# Shaping a minibinder against ribosomal protein bL9

A tyrosine sits on a helix of the target, with a glycine just before it and a phenylalanine one turn along. Nearby, a loop carries a valine, a lysine and an alanine. This site belongs to the large ribosomal subunit protein bL9 of Desulfitobacterium hafniense, and facing it is a 65-residue minibinder that makes contact through two helices.

Target sequence: MKVILKADVKALGKKGQVYEVSDGYARNFLFPKGLAVEATSGNLNDLASKKANEEKKKEQEKQEAQTLAAKLSSLSIEIHTKSGEGGRLFGSVTNKEIAEALKASHGINLDRRKLELKEPIKALGTFNVQAKLHPEVTAQFQVHVKAS

Starting binder: SISPRERRTMQRQYAGFAQKRKNARAKLKFLEETGGDPEEIQDTKELIDMATEILAFMASYLRNH

The two are predicted to dock like this:
């Protein structure tokens, strides 16, 4: 009979894959141990539907990230802050301030943990900031740090 | 009881698991002799243990049916 694995079985195969096995092996070893279920038309349809929904969700997440990346790449933000002599900041500009500025200036809600800075910004000027929006999608935009 | 066709199917599967265990035992020996990755050694031991459990089940089933 054909069975669908419910868990990874090192000697047999991977979770969610279909294998042809003897009936006695399935009924007396795999099913009682919870390692597989019978590949009935209903169980195969359920597996196909779950896989299709997961792929659709993954593609939708990637598409949403690509749309946001295009939006970020077409903009820049300005951060006005107090500076001292030589254009050095009294504090620094971190991911927090950049995320707040994106929300305030463009209505973009971006998790500050997705923003990648090598180090906090400590001077006036223009800086390139990267956002990792998805494992396959990275955006880059400019941050202009200006004197208030 | 087991049909002749189902017996041949299980015997074929038994041979396949026996070959996988044989290959895994050779791999384990190589990894242990060369100081291989501890996680790879553990994974190979788990494969051998699972294959051994399956082979023991099939041998008993074929004997008793």
């Amino acid at each position: 009979m054909k069975v669908i694995l419910k868990a990874d079985v090192k000697a047999l195969g991977k979770k969610g894959q279909v294998y042809e096995v003897s009936d006695g092996y399935a009924r007396n070893f795999l099913f009682p141990k919870g390692l597989a279920v019978e590949a009935t038309s209903g169980n195969l349809n359920d597996l196909a539907s779950k896989k299709a929904n997961e792929e659709k969700k993954k593609e939708q997440e990637k598409q949403e990230a690509q749309t946001l990346a295009a939006k970020l790449s077409s903009l820049s933000i300005e951060i006005h802050t107090k500076s001292g002599e030589g254009g050095r900041l009294f504090g620094s500009v971190t991911n927090k301030e950049i995320a707040e500025a994106l929300k305030a200036s463009h209505g973009i809600n971006l998790d500050r943990r997705k923003l990648e800075l090598k180090e906090p910004i400590k001077a006036l000027g223009t800086f390139n900031v990267q956002a990792k929006l998805h494992p396959e999608v990275t955006a880059q935009f400019q941050v202009h740090v200006k004197a208030s | 009881s087991i049909s002749p066709r189902e017996r041949r199917t299980m015997q074929r599967q038994y041979a396949g698991f026996a070959q996988k265990r044989k290959n895994a035992r050779a791999k384990l020996k190589f990894l242990e002799e060369t100081g291989g990755d501890p996680e790879e050694i553990q994974d190979t031991k788990e494969l051998i243990d699972m294959a051994t459990e399956i082979l023991a089940f099939m041998a008993s089933y074929l004997r008793n049916h």

All structures and binding effects here are computed, not measured. At each step a script mutates the incumbent, the best binder so far, and the variant is compared with it.

## Step 1: Y61F

I need a binder at least as good as the incumbent. Does Y61F clear that bar?

Prediction: No, it falls short. Tyr61, on the binder's second helix, rests against the target's Gly24. Phenylalanine removes only the hydroxyl, yet the variant cannot be placed reliably on the target. That hydroxyl shows no hydrogen bond, so the contacts leave the loss unexplained.

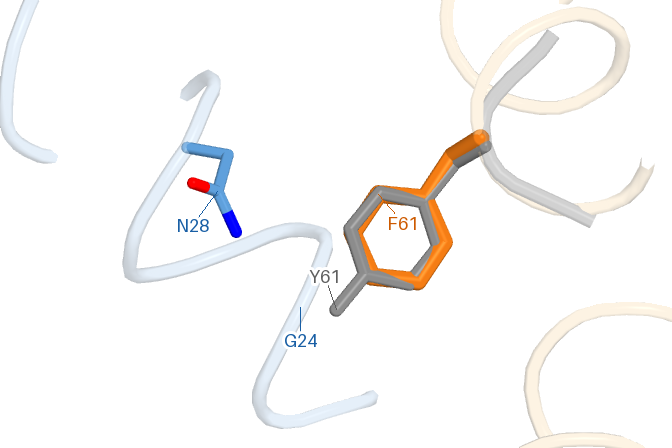
Y61F beside the target's Gly24 and Asn28, with the old side chain gray, the new one orange and target residues blue. In every panel, a dashed line is a polar contact in that particular model; some don't hold up in repeat predictions, and the text doesn't count them.

## Step 2: M58Y

What does M58Y do to binding?

Prediction: It weakens it. The binder's Met58, also on the second helix, lies against the target's Tyr25. With tyrosine there, no dependable complex emerges. A rigid ring may be harder to accommodate than flexible methionine in these surroundings.

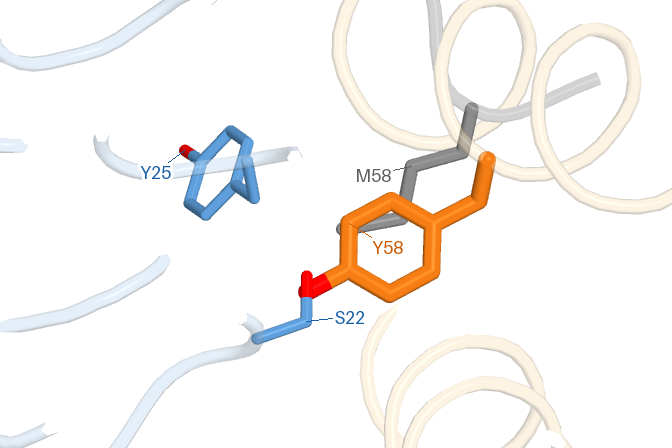
M58Y with the target's Ser22 and Tyr25.

## Step 3: M10R/D43E/E53D/I54M

If you tried M10R/D43E/E53D/I54M, what would you anticipate?

Prediction: A decline. In the incumbent, Met10 on the first helix covers the target's Ser22, Gly24 and Tyr25, and Ile54 meets the target's Tyr25 and Phe29. The binder's Asp43 and Glu53 form salt bridges to the target's Lys10 and Lys33, respectively. Changing all four leaves the binding mode uncertain, with no way to single out a cause.

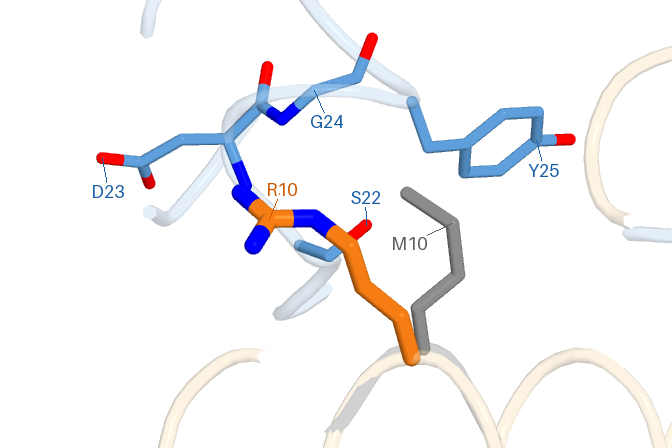
M10R, with the variant laid onto the earlier design's pose, near the target's Ser22, Asp23, Gly24 and Tyr25.

## Step 4: A51G

Would swapping the incumbent for A51G improve our hit?

Prediction: No, a setback. The binder's Ala51 only grazes the target's Ala11, but the glycine variant has no convincing placement. Glycine tends to destabilize helices, so the cost may lie in loosening the second helix as much as in losing a methyl group.

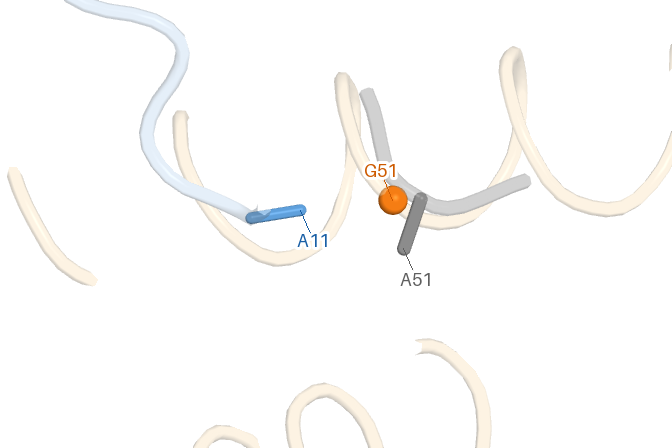
A51G next to the target's Ala11.

## Step 5: D43W

Verdict on D43W?

Prediction: Detrimental. Tryptophan replaces the acid that pairs with the target's Lys10 by a bulky, neutral ring, and the modelled complex becomes unreliable. Losing the salt bridge is a plausible reason, though the added bulk could also matter.

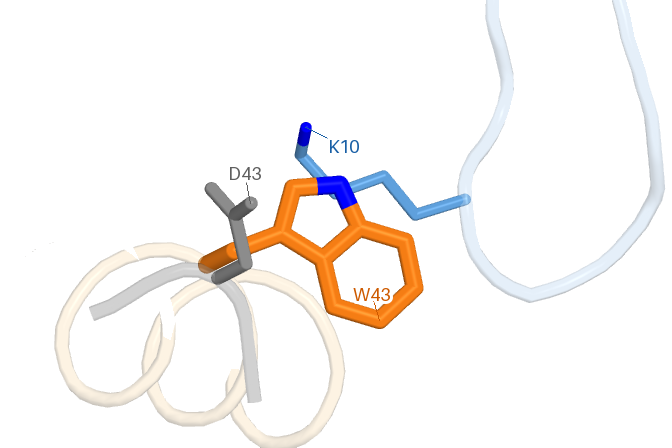
D43W beside the target's Lys10.

## Step 6: E6D

Is binding gained or reduced with E6D?

Prediction: Gained. Glu6, early in the binder's first helix, hydrogen-bonds to the backbone of the target's Asp23 and Gly24, despite sharing a negative charge with Asp23. Aspartate keeps those bonds and that awkward neighbour, and adds contact with the target's Ser22. Elsewhere, the binder's Tyr61 reaches the target's Asn28. The shorter acid may let the binder sit more snugly. E6D is carried forward.

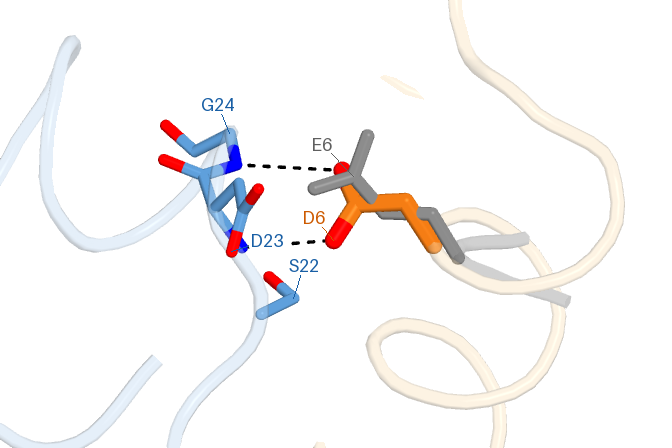
E6D with the target's Ser22, Asp23 and Gly24.

## Step 7: M50E

Does M50E at least match the incumbent?

Prediction: Yes, and surpasses it. Met50, on the binder's second helix, offers only nonpolar contact to the target's Val9 and Ala11. Glutamate lies along the target's Val9 and Lys10 and hydrogen-bonds to the backbone of Lys10 and Ala11. The binder's Glu46 also gains a salt bridge to that lysine. A carboxylate probably suits this loop because it can accept bonds from exposed backbone NH groups. M50E joins the incumbent.

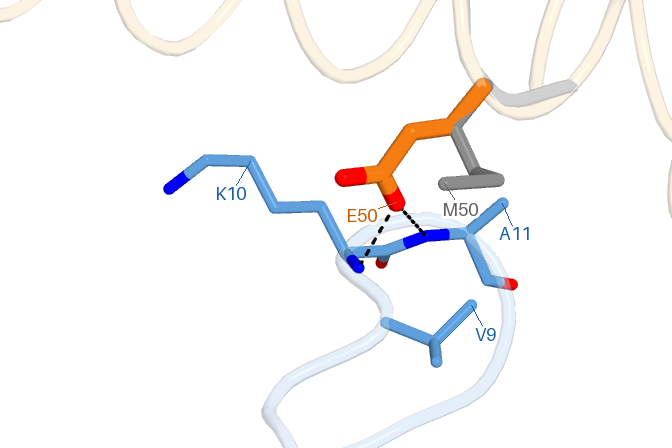
M50E against the target's Val9, Lys10 and Ala11.

## Step 8: Q11L

What consequence does Q11L have for binding?

Prediction: Essentially none. Position 11 is on the binder's first helix, and neither glutamine nor leucine there makes lasting contact with the target. The incumbent stays.

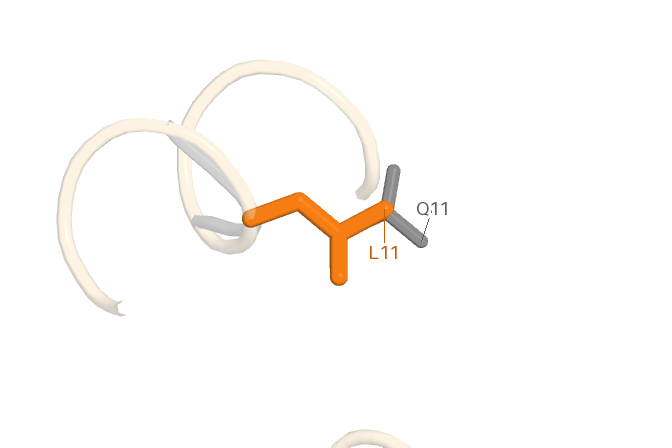
Q11L, with no target residue close enough to draw.

## Step 9: E46L/E53D/I54V/F57Y

What outcome would you expect from E46L/E53D/I54V/F57Y?

Prediction: A steep decline. The binder loses the acid at 46 that pairs with the target's Lys10, and shortens the one at 53 that reaches the target's Lys33. Its Ile54 shrinks and its Phe57 gains a hydroxyl, both where they meet the target's Tyr25 and Phe29. No trustworthy arrangement remains, and any of these changes could contribute.

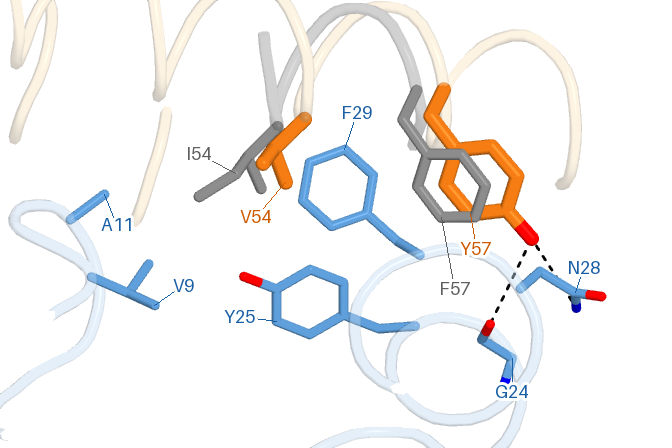
F57Y and I54V among target residues including Tyr25, Asn28 and Phe29.

## Step 10: E53F

Would E53F be an upgrade on the incumbent?

Prediction: No, a setback. The binder's Glu53 does two jobs, leaning on the target's Phe29 and forming a salt bridge with its Lys33. Phenylalanine touches both but cannot pair with the charge. The ring's nonpolar contact apparently fails to make up for that.

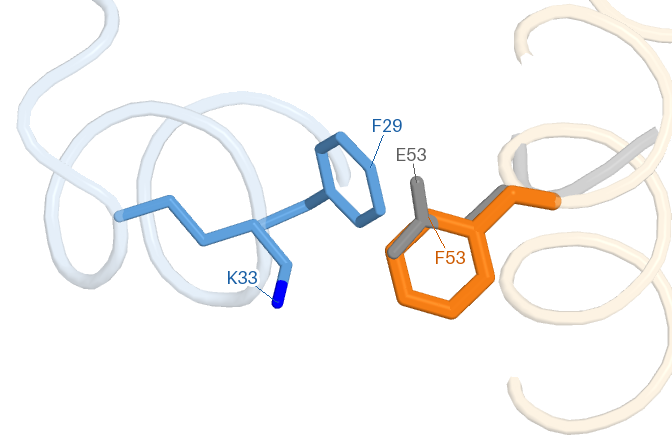
E53F with the target's Phe29 and Lys33.

## Step 11: D6P/E50R/I54T/F57L

Verdict on D6P/E50R/I54T/F57L?

Prediction: Highly detrimental. The binder lands in a different pose. Its Pro6 makes no steady contact, its Arg50 leaves the loop to pair with the target's Glu55, and its Thr54 and Leu57 move to the stretch from the target's Leu47 to Ala52. Removing backbone hydrogen bonds and hydrophobic bulk together probably leaves too little to hold the original site.

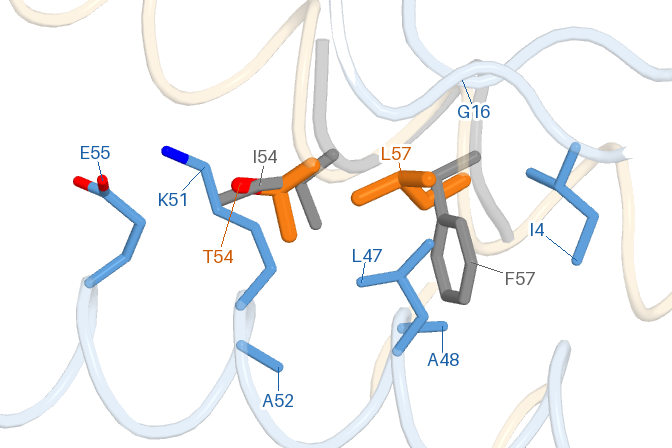
F57L and I54T, with the old binder laid onto the new pose, near target residues including Leu47, Ala48, Lys51 and Ala52.

## Step 12: F17M/E46Q/E50D/E53M

Does F17M/E46Q/E50D/E53M gain or lose binding?

Prediction: It loses a great deal. The binder's Phe17, on the first helix, spans the target's Ala11, Leu12 and Tyr25, whereas methionine reaches only Ala11. The binder's Gln46 and Met53 give up the salt bridges to the target's Lys10 and Lys33. Its shorter Asp50 keeps the backbone bond to the target's Lys10 but loses the one to Ala11. Small gains elsewhere do not compensate, and the blame cannot be divided.

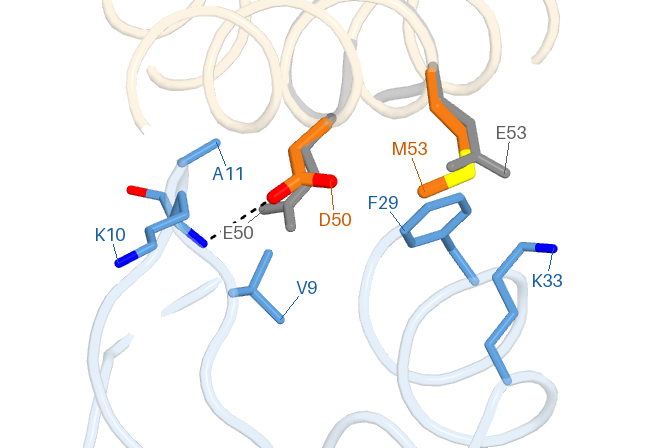
E50D and E53M with the target's Val9, Lys10, Ala11, Phe29 and Lys33.

## Step 13: M58Y

Does M58Y clear the bar on a binder that now carries E6D/M50E?

Prediction: No, it falls far short. The binder's Met58 still rests on the target's Tyr25, and replacing it again leaves the pose in doubt. The ring may fit poorly with the neighbours it has here, though no contacts are available to confirm that.

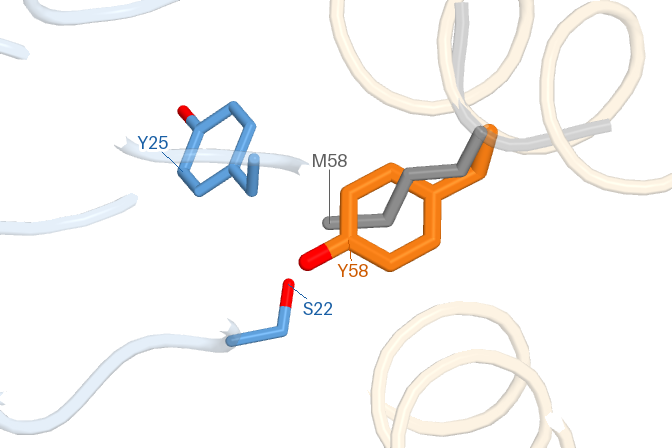
M58Y near the target's Ser22 and Tyr25.

## Step 14: R25K

How does R25K affect binding?

Prediction: It stays about the same. Arg25, on the binder's first helix, has no persistent target partner. Lysine keeps the positive charge and likewise finds none, so the incumbent is retained.

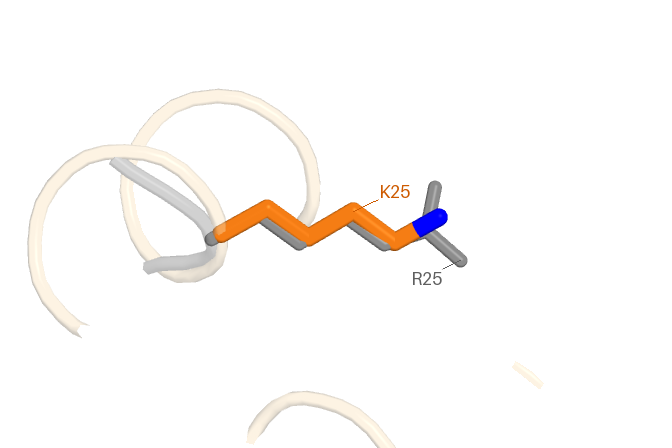
R25K, too far from the target for any of its residues to be drawn.

## Step 15: L47A

If you tried L47A, what would you anticipate?

Prediction: A decline. Leu47, on the binder's second helix, lies against the target's Lys10. Alanine still touches it, so no partner is lost. The likely difference is coverage, since leucine offers more nonpolar surface to the lysine's hydrocarbon stem.

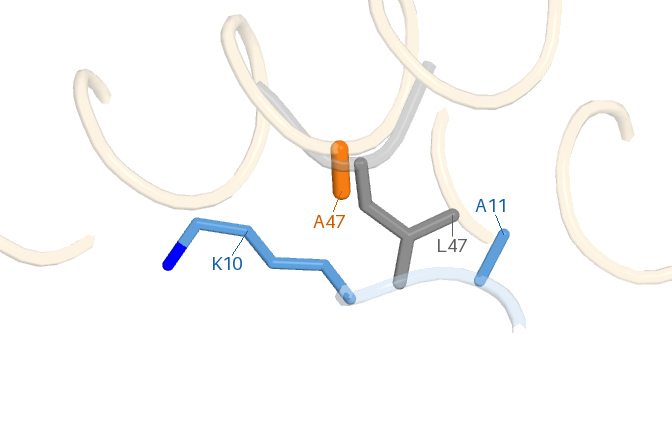
L47A beside the target's Lys10 and Ala11.

## Step 16: Q13E/F30E/A51L/M58Y

Would swapping in Q13E/F30E/A51L/M58Y improve our hit?

Prediction: Yes, an improvement. Gln13, on the binder's first helix, hydrogen-bonds to the backbone of the target's Glu20 and Ser22. Glutamate concentrates on Ser22, bonding to both backbone and side chain. The binder's Leu51 makes fuller contact with the target's Ala11, which Leu47 now touches too. Binder Tyr58 sits against target Tyr25, while binder position 30 stays off the interface. The binder's Asp6 and Met10 lose some contacts around the target's Ser22.

All four mutations are carried forward, and none can claim the credit. M58Y fared worse both times it was tried alone, so its effect may depend on its company, perhaps the larger residue at 51, or the others may outweigh its cost.

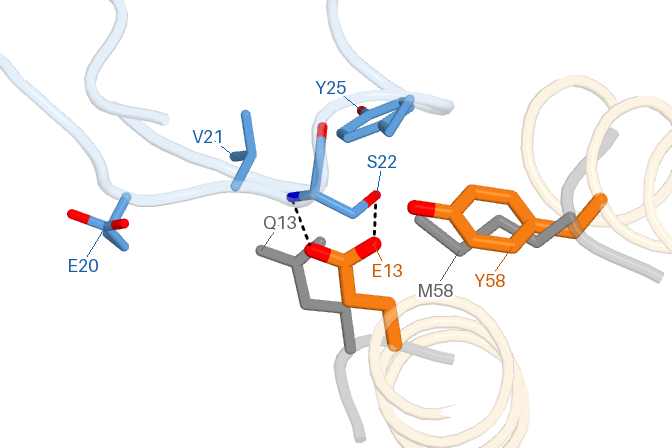
Q13E and M58Y with the target's Glu20, Val21, Ser22 and Tyr25.

## Step 17: E13H

Verdict on E13H?

Prediction: Detrimental. Histidine still touches the target's Ser22 but makes neither of glutamate's hydrogen bonds. The binder's Thr9 also slips off that serine, and its Phe17 leaves the target's Tyr25 as Ile54 picks it up. This suggests that hydrogen bonding from position 13 helps seat the first helix.

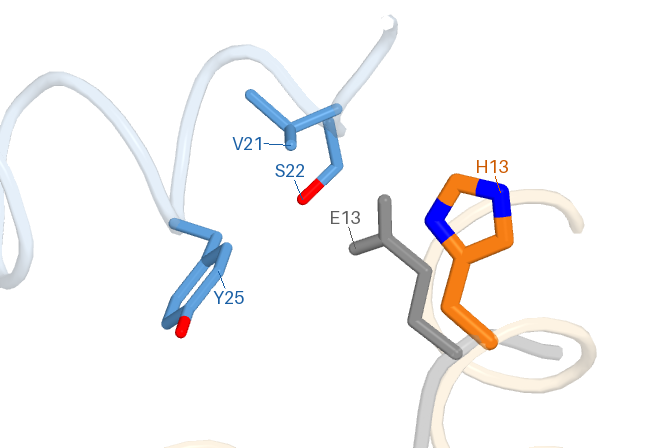
E13H with the target's Val21, Ser22 and Tyr25.

## Step 18: D6E/E13L/K20E/L51Y

Is binding gained or reduced with D6E/E13L/K20E/L51Y?

Prediction: Sharply reduced. The binder's acid at 6 lengthens again, and leucine at 13 cannot hydrogen-bond to the target's Ser22. Its Lys20, which bonds to the backbone of the target's Ala11, reverses charge, while position 51 brings a large ring toward the same alanine. No credible complex is found, and the individual effects cannot be separated.

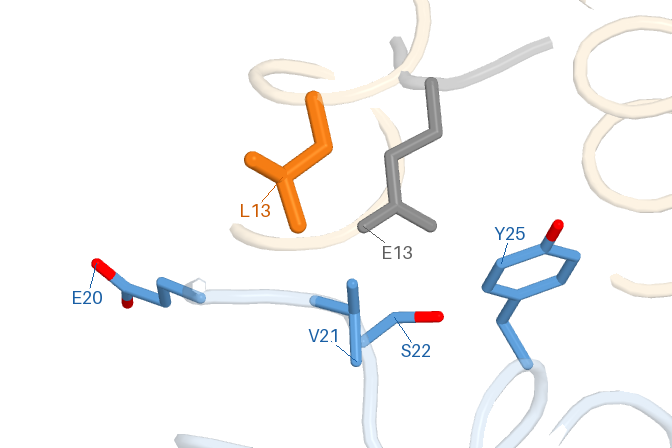
E13L near the target's Glu20, Val21, Ser22 and Tyr25.

## What this target wants

The best design comes from step 16 and carries E6D/Q13E/F30E/M50E/A51L/M58Y. It has a confidently modelled interface and is predicted to bind far better than the start.

Final binder: SISPRDRRTMQREYAGFAQKRKNARAKLKELEETGGDPEEIQDTKELIDELTEILAFYASYLRNH

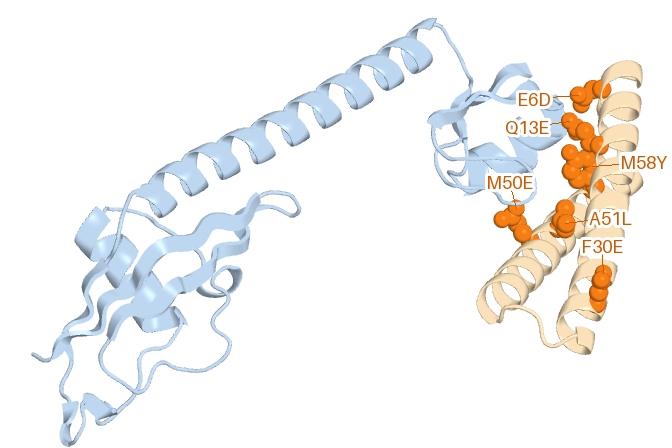
The final complex, with the target pale blue, the binder pale orange and side chains that differ from the start as orange spheres.

Around the target's Lys10 loop, the predictions favor acids with nonpolar support. The binder's Glu50 bonds to the backbone, Asp43 and Glu46 pair with the lysine, and Leu47 covers it. The binder's Leu51 and Lys20 attend to the target's Ala11.

At the target's Tyr25 and Phe29, the favored design presents large hydrophobic and aromatic side chains: Phe17, Ile54, Phe57 and Tyr58, the last only with its companion mutations. Beside them, the predictions prefer Tyr61 toward the target's Asn28 and Glu53 toward its Lys33. On the binder's first helix, they favor the shorter acid at 6 and a hydrogen-bonding side chain such as glutamate at 13, facing the target's Ser22.

The predictions argue against trading salt bridges for aromatic rings, trimming positions 47 or 51, removing the hydroxyl at 61, or stripping several anchoring contacts at once. The changes tried at binder positions 11 and 25, away from the interface, make little computed difference.